Q: The target is an Amphi-Trp domain-containing protein from Fundidesulfovibrio, with this sequence: MSDKTVLLDVEETMLRYDAAVALRKLADDLAQGTLPSAEGGVAVGETLKVEMKGKVKPKDAGVKGSLKVELSWRT

The starting antibody Fv, numbered sequentially along each chain, is: VH: EVQLVQSGAEVKKPGSSVKVSCKASGGTSRNYVISWVRQAPGQGLEWMGGILMIFGKANYAQKFQGRVTITADESTSTAYMELSSLRSEDTAVYYCARHLYQLPLITSWGQGTLVTVSS VL: NFMLTQPHSVSESPGKTVTISCTRSSGSIEYYGVYWYQQRPGSAPTTVIYRESGRPSGVPDRFSGSIDSSSNSASLTISGLKTEDEADYYCQSGDTRTDLIVFGGGTKLTVL

Predicted complex (target, then binder):
Amino acid sequence: MSDKTVLLDVEETMLRYDAAVALRKLADDLAQGTLPSAEGGVAVGETLKVEMKGKVKPKDAGVKGSLKVELSWRT
Amino acid sequence: EVQLVQSGAEVKKPGSSVKVSCKASGGTSRNYVISWVRQAPGQGLEWMGGILMIFGKANYAQKFQGRVTITADESTSTAYMELSSLRSEDTAVYYCARHLYQLPLITSWGQGTLVTVSS
Amino acid sequence: NFMLTQPHSVSESPGKTVTISCTRSSGSIEYYGVYWYQQRPGSAPTTVIYRESGRPSGVPDRFSGSIDSSSNSASLTISGLKTEDEADYYCQSGDTRTDLIVFGGGTKLTVL
């Protein structure tokens, strides 16, 4: 049986500087070892599998870029 | 575009409590905070506290700790602010405001709720 | 905890430029971010600048923001001043470690 609890669900348009502030908050939470939850916090594993993928591709007269980050752990 | 609609104005006696509601509609993120900001006549904006809606987790400015209670009903996207032991100094317009948990930039404001405390 | 300090009032003539300052007492204003709100009499606040150069849709480009890291301050600059710009202006910052939000005391802008 699989139970999922959503900890983070953000879909917003923002300036890249504001995106950096938001990412710093997430980095601070990771460094403290917990993420917010209904029960006070969810522990983050001491070691993480880290995947980071960035790409750009031509689109019309410019480029389309993306940066994806996936962090996973077990405790 | 997120819209915040607050409950109507209230007139209260000293020593009583008031509970103001704020209903959010629109938006795509679930990790948002509804903050409460008050403004006494002729005064500035004062943050009282906020609630992370997805988890119902509130935090409070130290000045209001013990007198304010902020709650949420995520199923109706509604936050509530209750201020107890009212005094004439609590006469103010009370705004709700939305921002992300990760970013304290307020992107939407409620219309404000005037609370008048008269003896 | 920290404070944000703004001048109580500023004034200037139509067509001129005015600058409103906001100084953070501790912690880097650049790290934590700074945001500006306009409040006209009898109205709820509205967001006018996200930080240095970001502005919401519908906000004229004559509104601009800047940060001076050496003085740990931010500035809201309004060029080509119009009478409709007469309002109270608040800066706001936060603390991502404690989830606190702090507003400056507000600046009343008078357009002569």
């Amino acid at each position: 049986m699989s139970d999922k609890t959503v900890l983070l669900d953000v879909e917003e348009t923002m300036l890249r500087y504001d995106a950096a502030v938001a990412l710093r908050k997430l980095a601070d939470d990771l460094a403290q070892g917990t993420l917010p939850s209904a029960e006070g916090g969810v522990a983050v594993g001491e070691t993480l599998k880290v995947e980071m993928k960035g790409k750009v591709k031509p689109k019309d007269a410019g480029v389309k870029g993306s940066l994806k980050v996936e962090l996973s752990w077990r405790t | 575009e997120v819209q915040l609609v607050q409950s109507g104005a209230e007139v209260k006696k000293p020593g009583s409590s008031v509970k103001v509601s704020c209903k959010a509609s629109g938006g795509t993120s679930r990790n948002y905070v509804i903050s409460w900001v008050r403004q006494a006549p002729g005064q500035g904006l004062e943050w009282m506290g906020g609630i992370l809606m997805i988890f119902g987790k509130a935090n409070y400015a130290q000045k209001f700790q013990g007198r304010v209670t902020i709650t949420a009903d995520e199923s109706t996207s509604t936050a509530y602010m209750e201020l107890s032991s009212l005094r004439s100094e609590d006469t103010a317009v009370y705004y709700c405001a939305r921002h992300l948990y990760q970013l304290p930039l307020i992107t939407s404001w409620g219309q404000g709720t005037l609370v008048t405390v008269s003896s | 905890n920290f404070m944000l300090t703004q001048p109580h009032s500023v004034s200037e003539s139509p067509g001129k430029t005015v600058t409103i300052s906001c100084t953070r007492s501790s912690g880097s204003i650049e790290y934590y971010g700074v945001y500006w709100y306009q409040q006209r009499p009898g109205s709820a606040p509205t967001t006018v600048i996200y930080r240095e150069s970001g502005r919401p849709s519908g906000v004229p480009d004559r509104f601009s923001g800047s940060i001076d890291s050496s003085s740990n301050s931010a500035s809201l600059t309004i060029s080509g001043l119009k009478t409709e710009d007469e309002a109270d202006y608040y800066c706001q910052s936060g603390d991502t470690r404690t989830d606190l939000i702090v507003f400056g005391g507000g600046t009343k802008l008078t357009v002569l």

A: All structures and outcomes here are computed predictions, and none has been checked by experiment.

Q: What do heavy S29Y and light Y35M do in the first round?

A: They are predicted to weaken binding, so the starting design remains the running best. Heavy S29 hydrogen-bonds to target E12 and the E11 backbone, while light Y35 only grazes target D18 and V21. Tyrosine may be too bulky for the serine's place, but the variant cannot be positioned reliably, so the cause is uncertain.

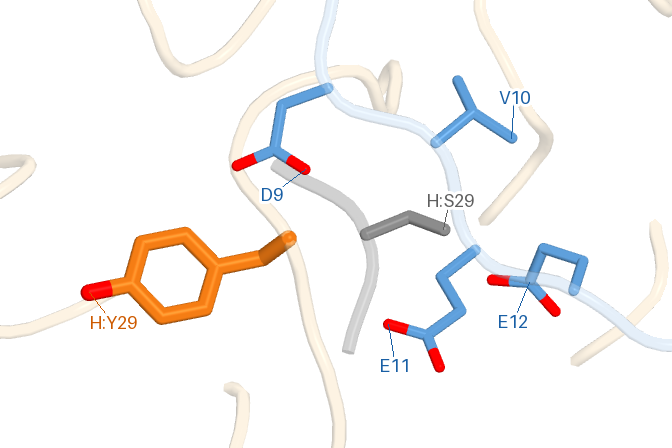
Heavy S29Y is overlaid on the earlier pose near target E11 and E12, with the old side chain gray, the new one orange and target residues blue. Dashes in these pictures mark polar contacts in a single prediction; the description keeps to bonds found in a majority of the models.

Q: What about heavy K57R, Q102Y and T107N?

A: Computed binding holds about level, and none is kept. Heavy R57 reaches target P36 and hydrogen-bonds to the G40 backbone. Heavy Y102 retains the glutamine's packing against target A22 and K25 and adds L8 and L26, while heavy 107 has no lasting contact either way. Extra contacts need not make a better design.

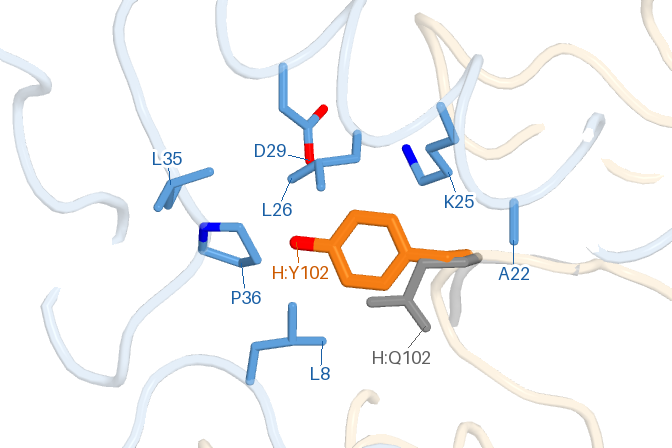
Heavy Q102Y is shown with target L8, A22, K25 and L26.

Q: How do heavy I54L and light Y50R fare?

A: The prediction hardly moves, so the running best stands. Either residue at heavy 54 just brushes target V6. In the light framework, Y50 rests against target L15, whereas arginine only skims L15 and D18.

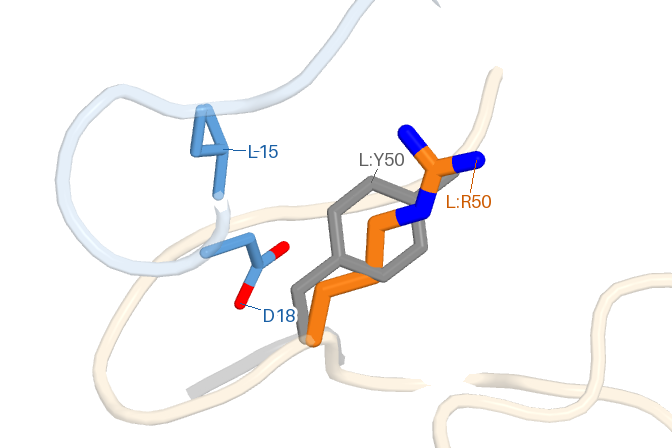
Light Y50R appears beside target L15 and D18.

Q: And heavy Q102Y with light E30D?

A: This pair is about even by the score and is set aside. The CDR-H3 tyrosine again extends to target L8 and L26. Light 30 stays acidic and peripheral, close to target R24.

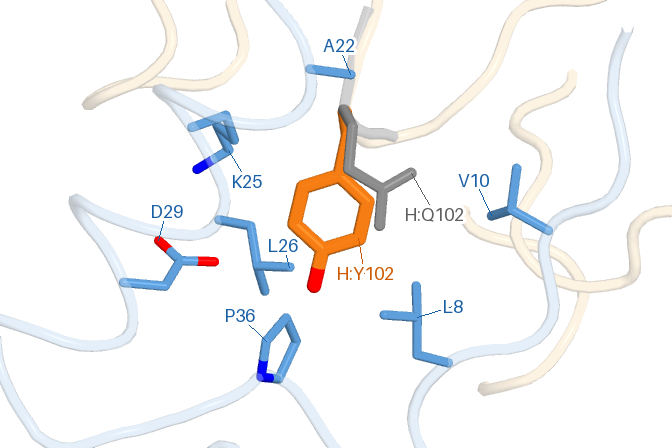
Heavy Q102Y is drawn among target L8, A22, K25 and L26.

Q: What comes of heavy Y101D and Q102W with light R51Y?

A: The modelled interaction gets weaker, and all are discarded. Heavy Y101 normally hydrogen-bonds to target K25 and lies against P36, heavy Q102 meets target A22 and K25, and light R51 leans on target Y17. Losing a ring at heavy 101 or crowding heavy 102 could hurt, but there is no trustworthy pose to judge from.

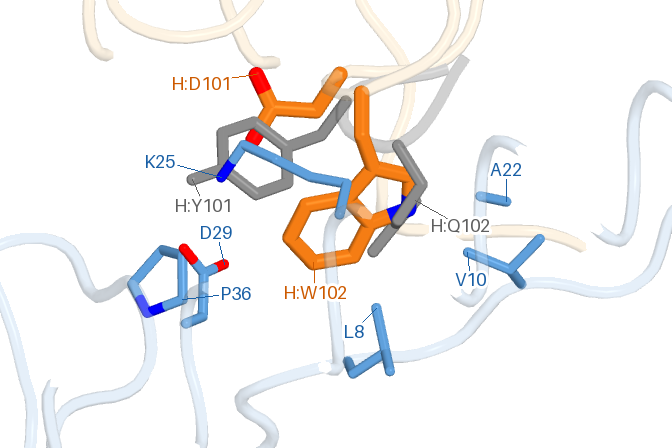
Heavy Q102W and Y101D are shown near target A22, K25 and P36.

Q: What happens with light Y32N and P56L?

A: Computed binding goes up, making this the running best. Light 32 still only grazes target V21, and light 56 makes no stable contact, so their own contacts do not explain the gain. Elsewhere, the light E30 backbone bonds to target R24, light Y31 meets target D28, and light I67 takes over from light R51 against target Y17.

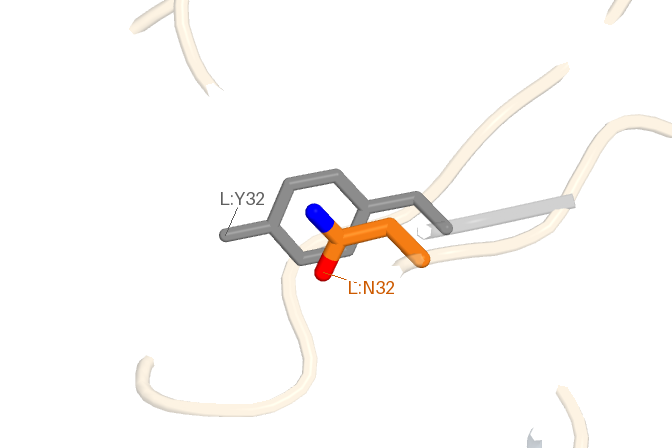
Light Y32N is shown with no target residue near enough to draw.

Q: On that design, what do light Y31R and Y50A do?

A: Predicted binding is essentially unchanged, and neither is adopted. Light Y31 in CDR-L1 packs and hydrogen-bonds with target R24 and D28. Arginine gives up D28 and puts a like charge beside R24, while light A50 loses a faint touch on target L15. New contacts elsewhere, including a salt bridge from heavy R98 to target E12, may compensate.

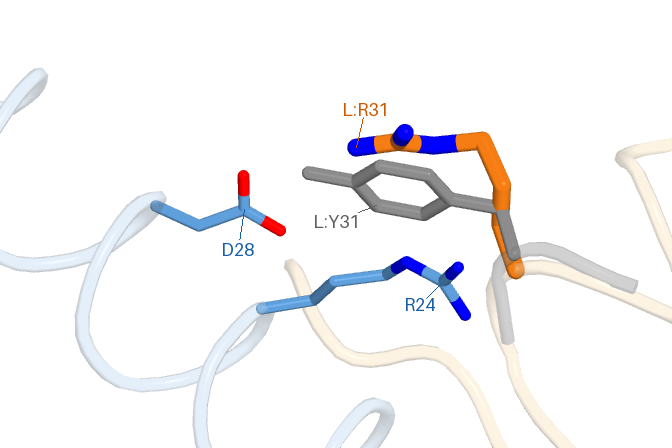
Light Y31R appears with target R24 and D28.

Q: How about heavy S29K with light Y31D?

A: The result is roughly a tie, leaving the running best in place. Light D31 forms a salt bridge with target R24 but lacks the tyrosine's hold on D28, and heavy K29 loses the serine's hydrogen bond to target E12. The gain and losses may cancel.

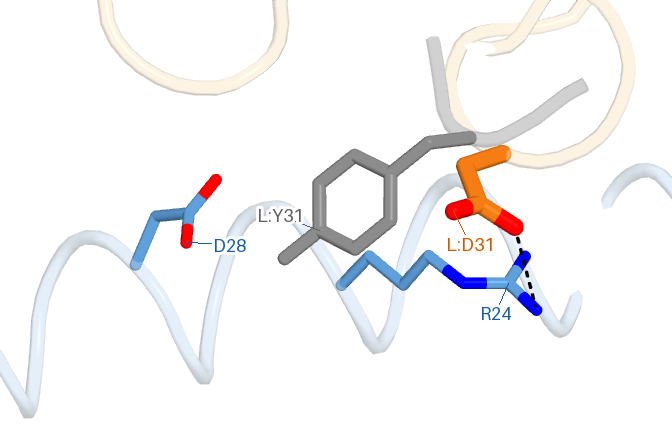
Light Y31D is drawn beside target R24 and D28.

Q: What follows from heavy Q102Y with light D99N?

A: The variant is less likely to bind, by the model, and is dropped. Heavy Y102 adds packing against target K25, but light 99 in CDR-L3 trades its salt bridge to that lysine for a hydrogen bond. Since earlier variants with heavy Q102Y come out level, the lost charge is the likelier cause.

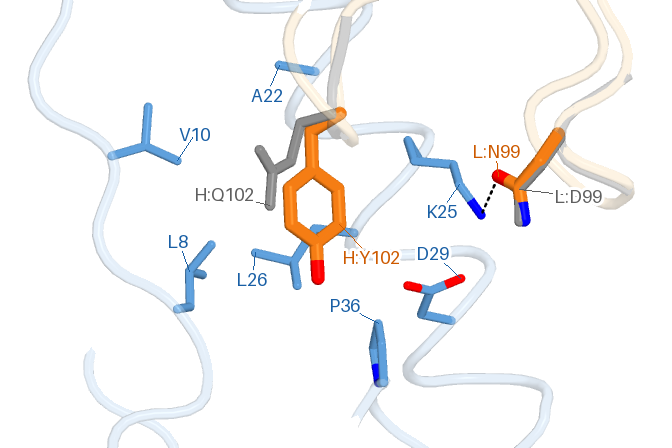
Heavy Q102Y and light D99N are shown with target A22, K25, L26 and D29.

Q: And heavy Q102Y with heavy L100N?

A: Computed binding goes down, so neither carries forward. Heavy L100 lies against target E12, where asparagine makes a hydrogen bond instead, and heavy S29 loses its own bond to that glutamate. The tyrosine packs as it does in the previous round. Leucine's packing may be worth more here than a polar contact that must compete with water.

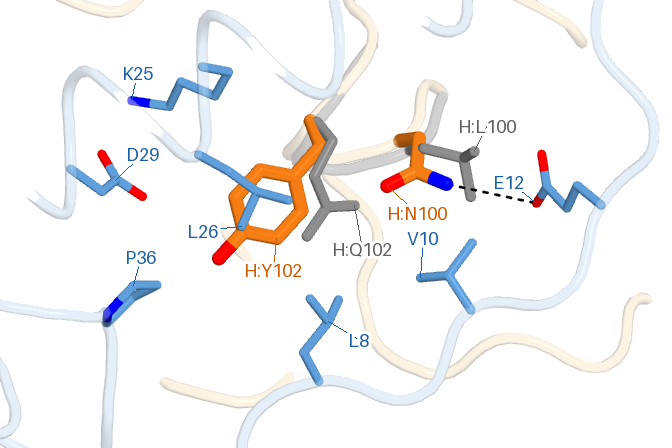
Heavy Q102Y and L100N appear with target L8, E12, K25 and L26.

Q: What do heavy R30G and L103N do alongside light E30M?

A: They are inferior by the score and are left behind. Heavy L103 covers target M14, D18 and V21, whereas asparagine only bonds to the D18 backbone. Heavy G30 loses a marginal touch on target D9, and light M30 keeps the backbone bond to target R24. Lost nonpolar packing at heavy 103 is a plausible cause, though it is not isolated.

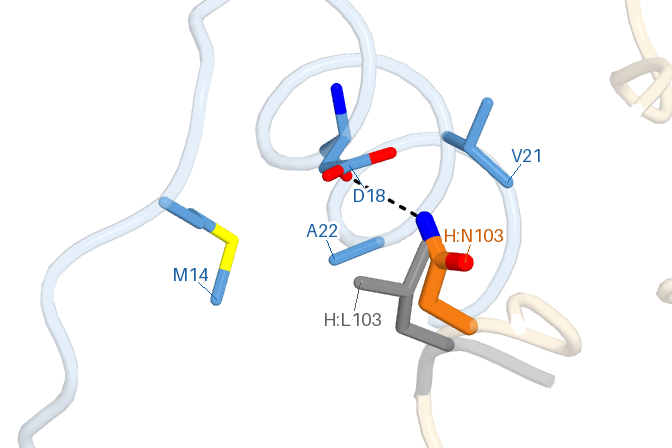
Heavy L103N is shown among target M14, D18, V21 and A22.

Q: How do light Y31W, R51P and T96G turn out?

A: The modelled interaction gets stronger, and all three join the running best. Light W31 spreads over target R24 and A27 while still hydrogen-bonding to D28, so a broad ring with a donor seems to suit this helix. Light G96 keeps the backbone bond to target K25 without the threonine's other contacts, and light P51 gives up a slight touch on target L15. Light Y35 also now engages target Y17 and D18. The credit belongs to the replacements as a group.

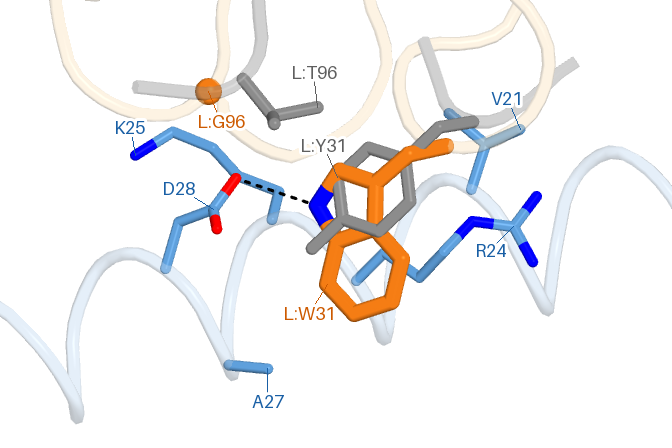
Light Y31W and T96G are drawn with target R24, K25, A27 and D28.

Q: What is the effect of heavy S29K with light D99L?

A: Computed binding falls sharply, and the running best stays. Heavy S29's hydrogen bonds to target E11 and E12 vanish, as does light D99's salt bridge to target K25, and neither new residue finds a stable partner. Neighbouring CDR-H1 bonds to the target backbone go too. Heavy S29K is tolerated in an earlier pairing, which again points toward light D99, though the background differs.

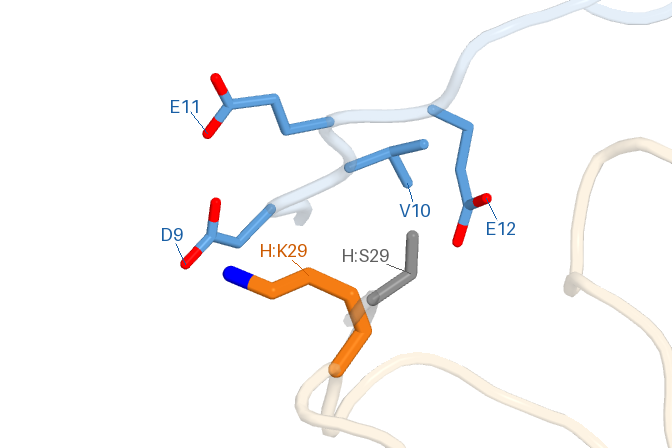
Heavy S29K appears near target D9, V10, E11 and E12.

Q: What about light W31E and R55W?

A: They are predicted to weaken binding greatly and are rejected. They remove the light 31 ring from target R24 and A27, along with a CDR-L2 arginine that touches target L15 and forms a salt bridge with D18. Either loss could matter, and the variant's placement is too uncertain to describe new contacts.

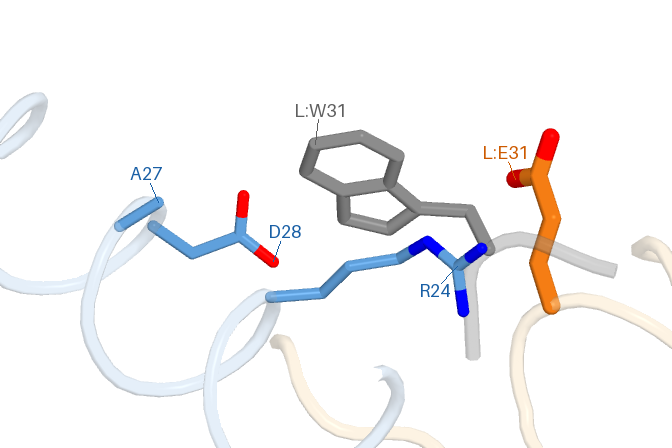
Light W31E is shown with target R24, A27 and D28.

Q: And heavy Q102L with heavy L105R?

A: This design is superior by the score and becomes the running best. Heavy L102 meets the same target residues as the glutamine, L8, A22, K25 and L26, a largely nonpolar patch that probably suits leucine. Heavy R105 turns a glancing contact with target D18 into packing and a salt bridge. Either or both may account for the gain, which comes despite CDR-H1 losing some bonds to the target backbone.

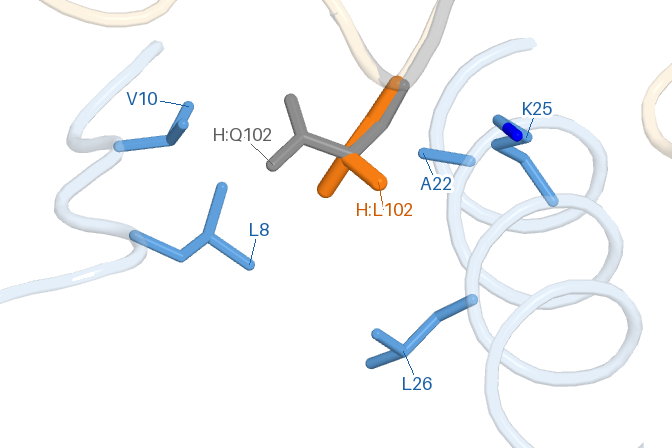
Heavy Q102L is drawn among target L8, A22, K25 and L26.

Q: What happens with heavy L103K plus light V34L and Y50W?

A: The modelled interaction gets much weaker, and none is retained. Heavy K103 gains a salt bridge to target D18 and contact with M14, but loses the leucine's packing against V21. Light W50 shifts from target L15 and D18 to Y17, while light 34 keeps its backbone bond to target Y17. Both polar replacements at heavy 103 occur in losing variants, suggesting a nonpolar preference, although the bulky tryptophan may contribute here.

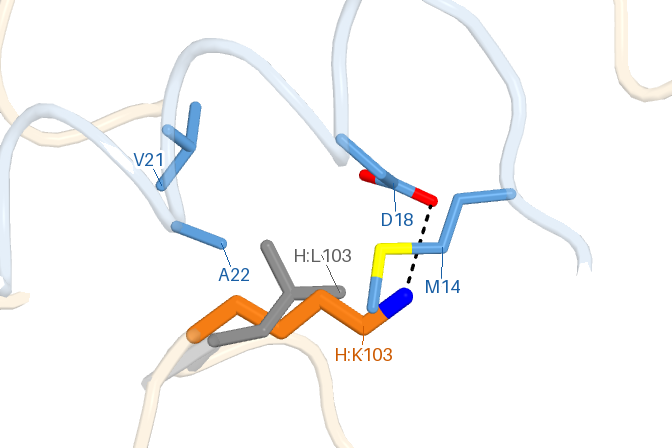
Heavy L103K appears with target M14, D18, V21 and A22.

Q: Which design is best overall?

A: It carries heavy Q102L and L105R with light Y31W, Y32N, R51P, P56L and T96G. Its predicted binding is far stronger than the starting design's, and its interface is modelled with confidence. Its sequence is: VH: EVQLVQSGAEVKKPGSSVKVSCKASGGTSRNYVISWVRQAPGQGLEWMGGILMIFGKANYAQKFQGRVTITADESTSTAYMELSSLRSEDTAVYYCARHLYLLPRITSWGQGTLVTVSS VL: NFMLTQPHSVSESPGKTVTISCTRSSGSIEWNGVYWYQQRPGSAPTTVIYPESGRLSGVPDRFSGSIDSSSNSASLTISGLKTEDEADYYCQSGDGRTDLIVFGGGTKLTVL

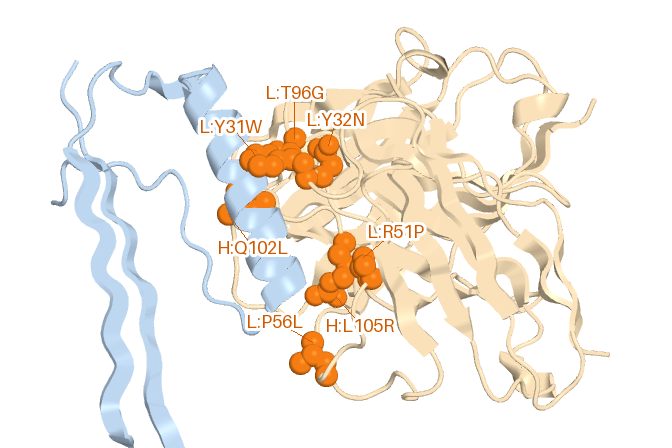
The whole final complex shows the target in pale blue, the binder in pale orange and the side chains that differ from the start as orange spheres.

Q: What does this target want from a binder?

A: The predictions favor a nonpolar CDR-H3 core flanked by matched charges. Leucines fit at heavy 100 against target E12, heavy 102 against target L8, A22 and L26, and heavy 103 against target D18 and V21. Around them, acidic light D99 pairs with target K25, and basic heavy R105 with target D18.

Aromatic side chains that also donate hydrogen bonds serve at light 31 by target R24 and D28, light 35 by target Y17 and D18, and heavy 101 by target K25 and D29. Heavy F55 covers target L7 and P36 to A38, while small, polar heavy S29 and N31 hold the target loop from L7 to E12.

Because the replacements come in groups, single-position preferences are inferences. Still, the predictions argue against removing the charge at light 99, making heavy 100 or 103 polar, or adding a salt bridge at the cost of existing packing.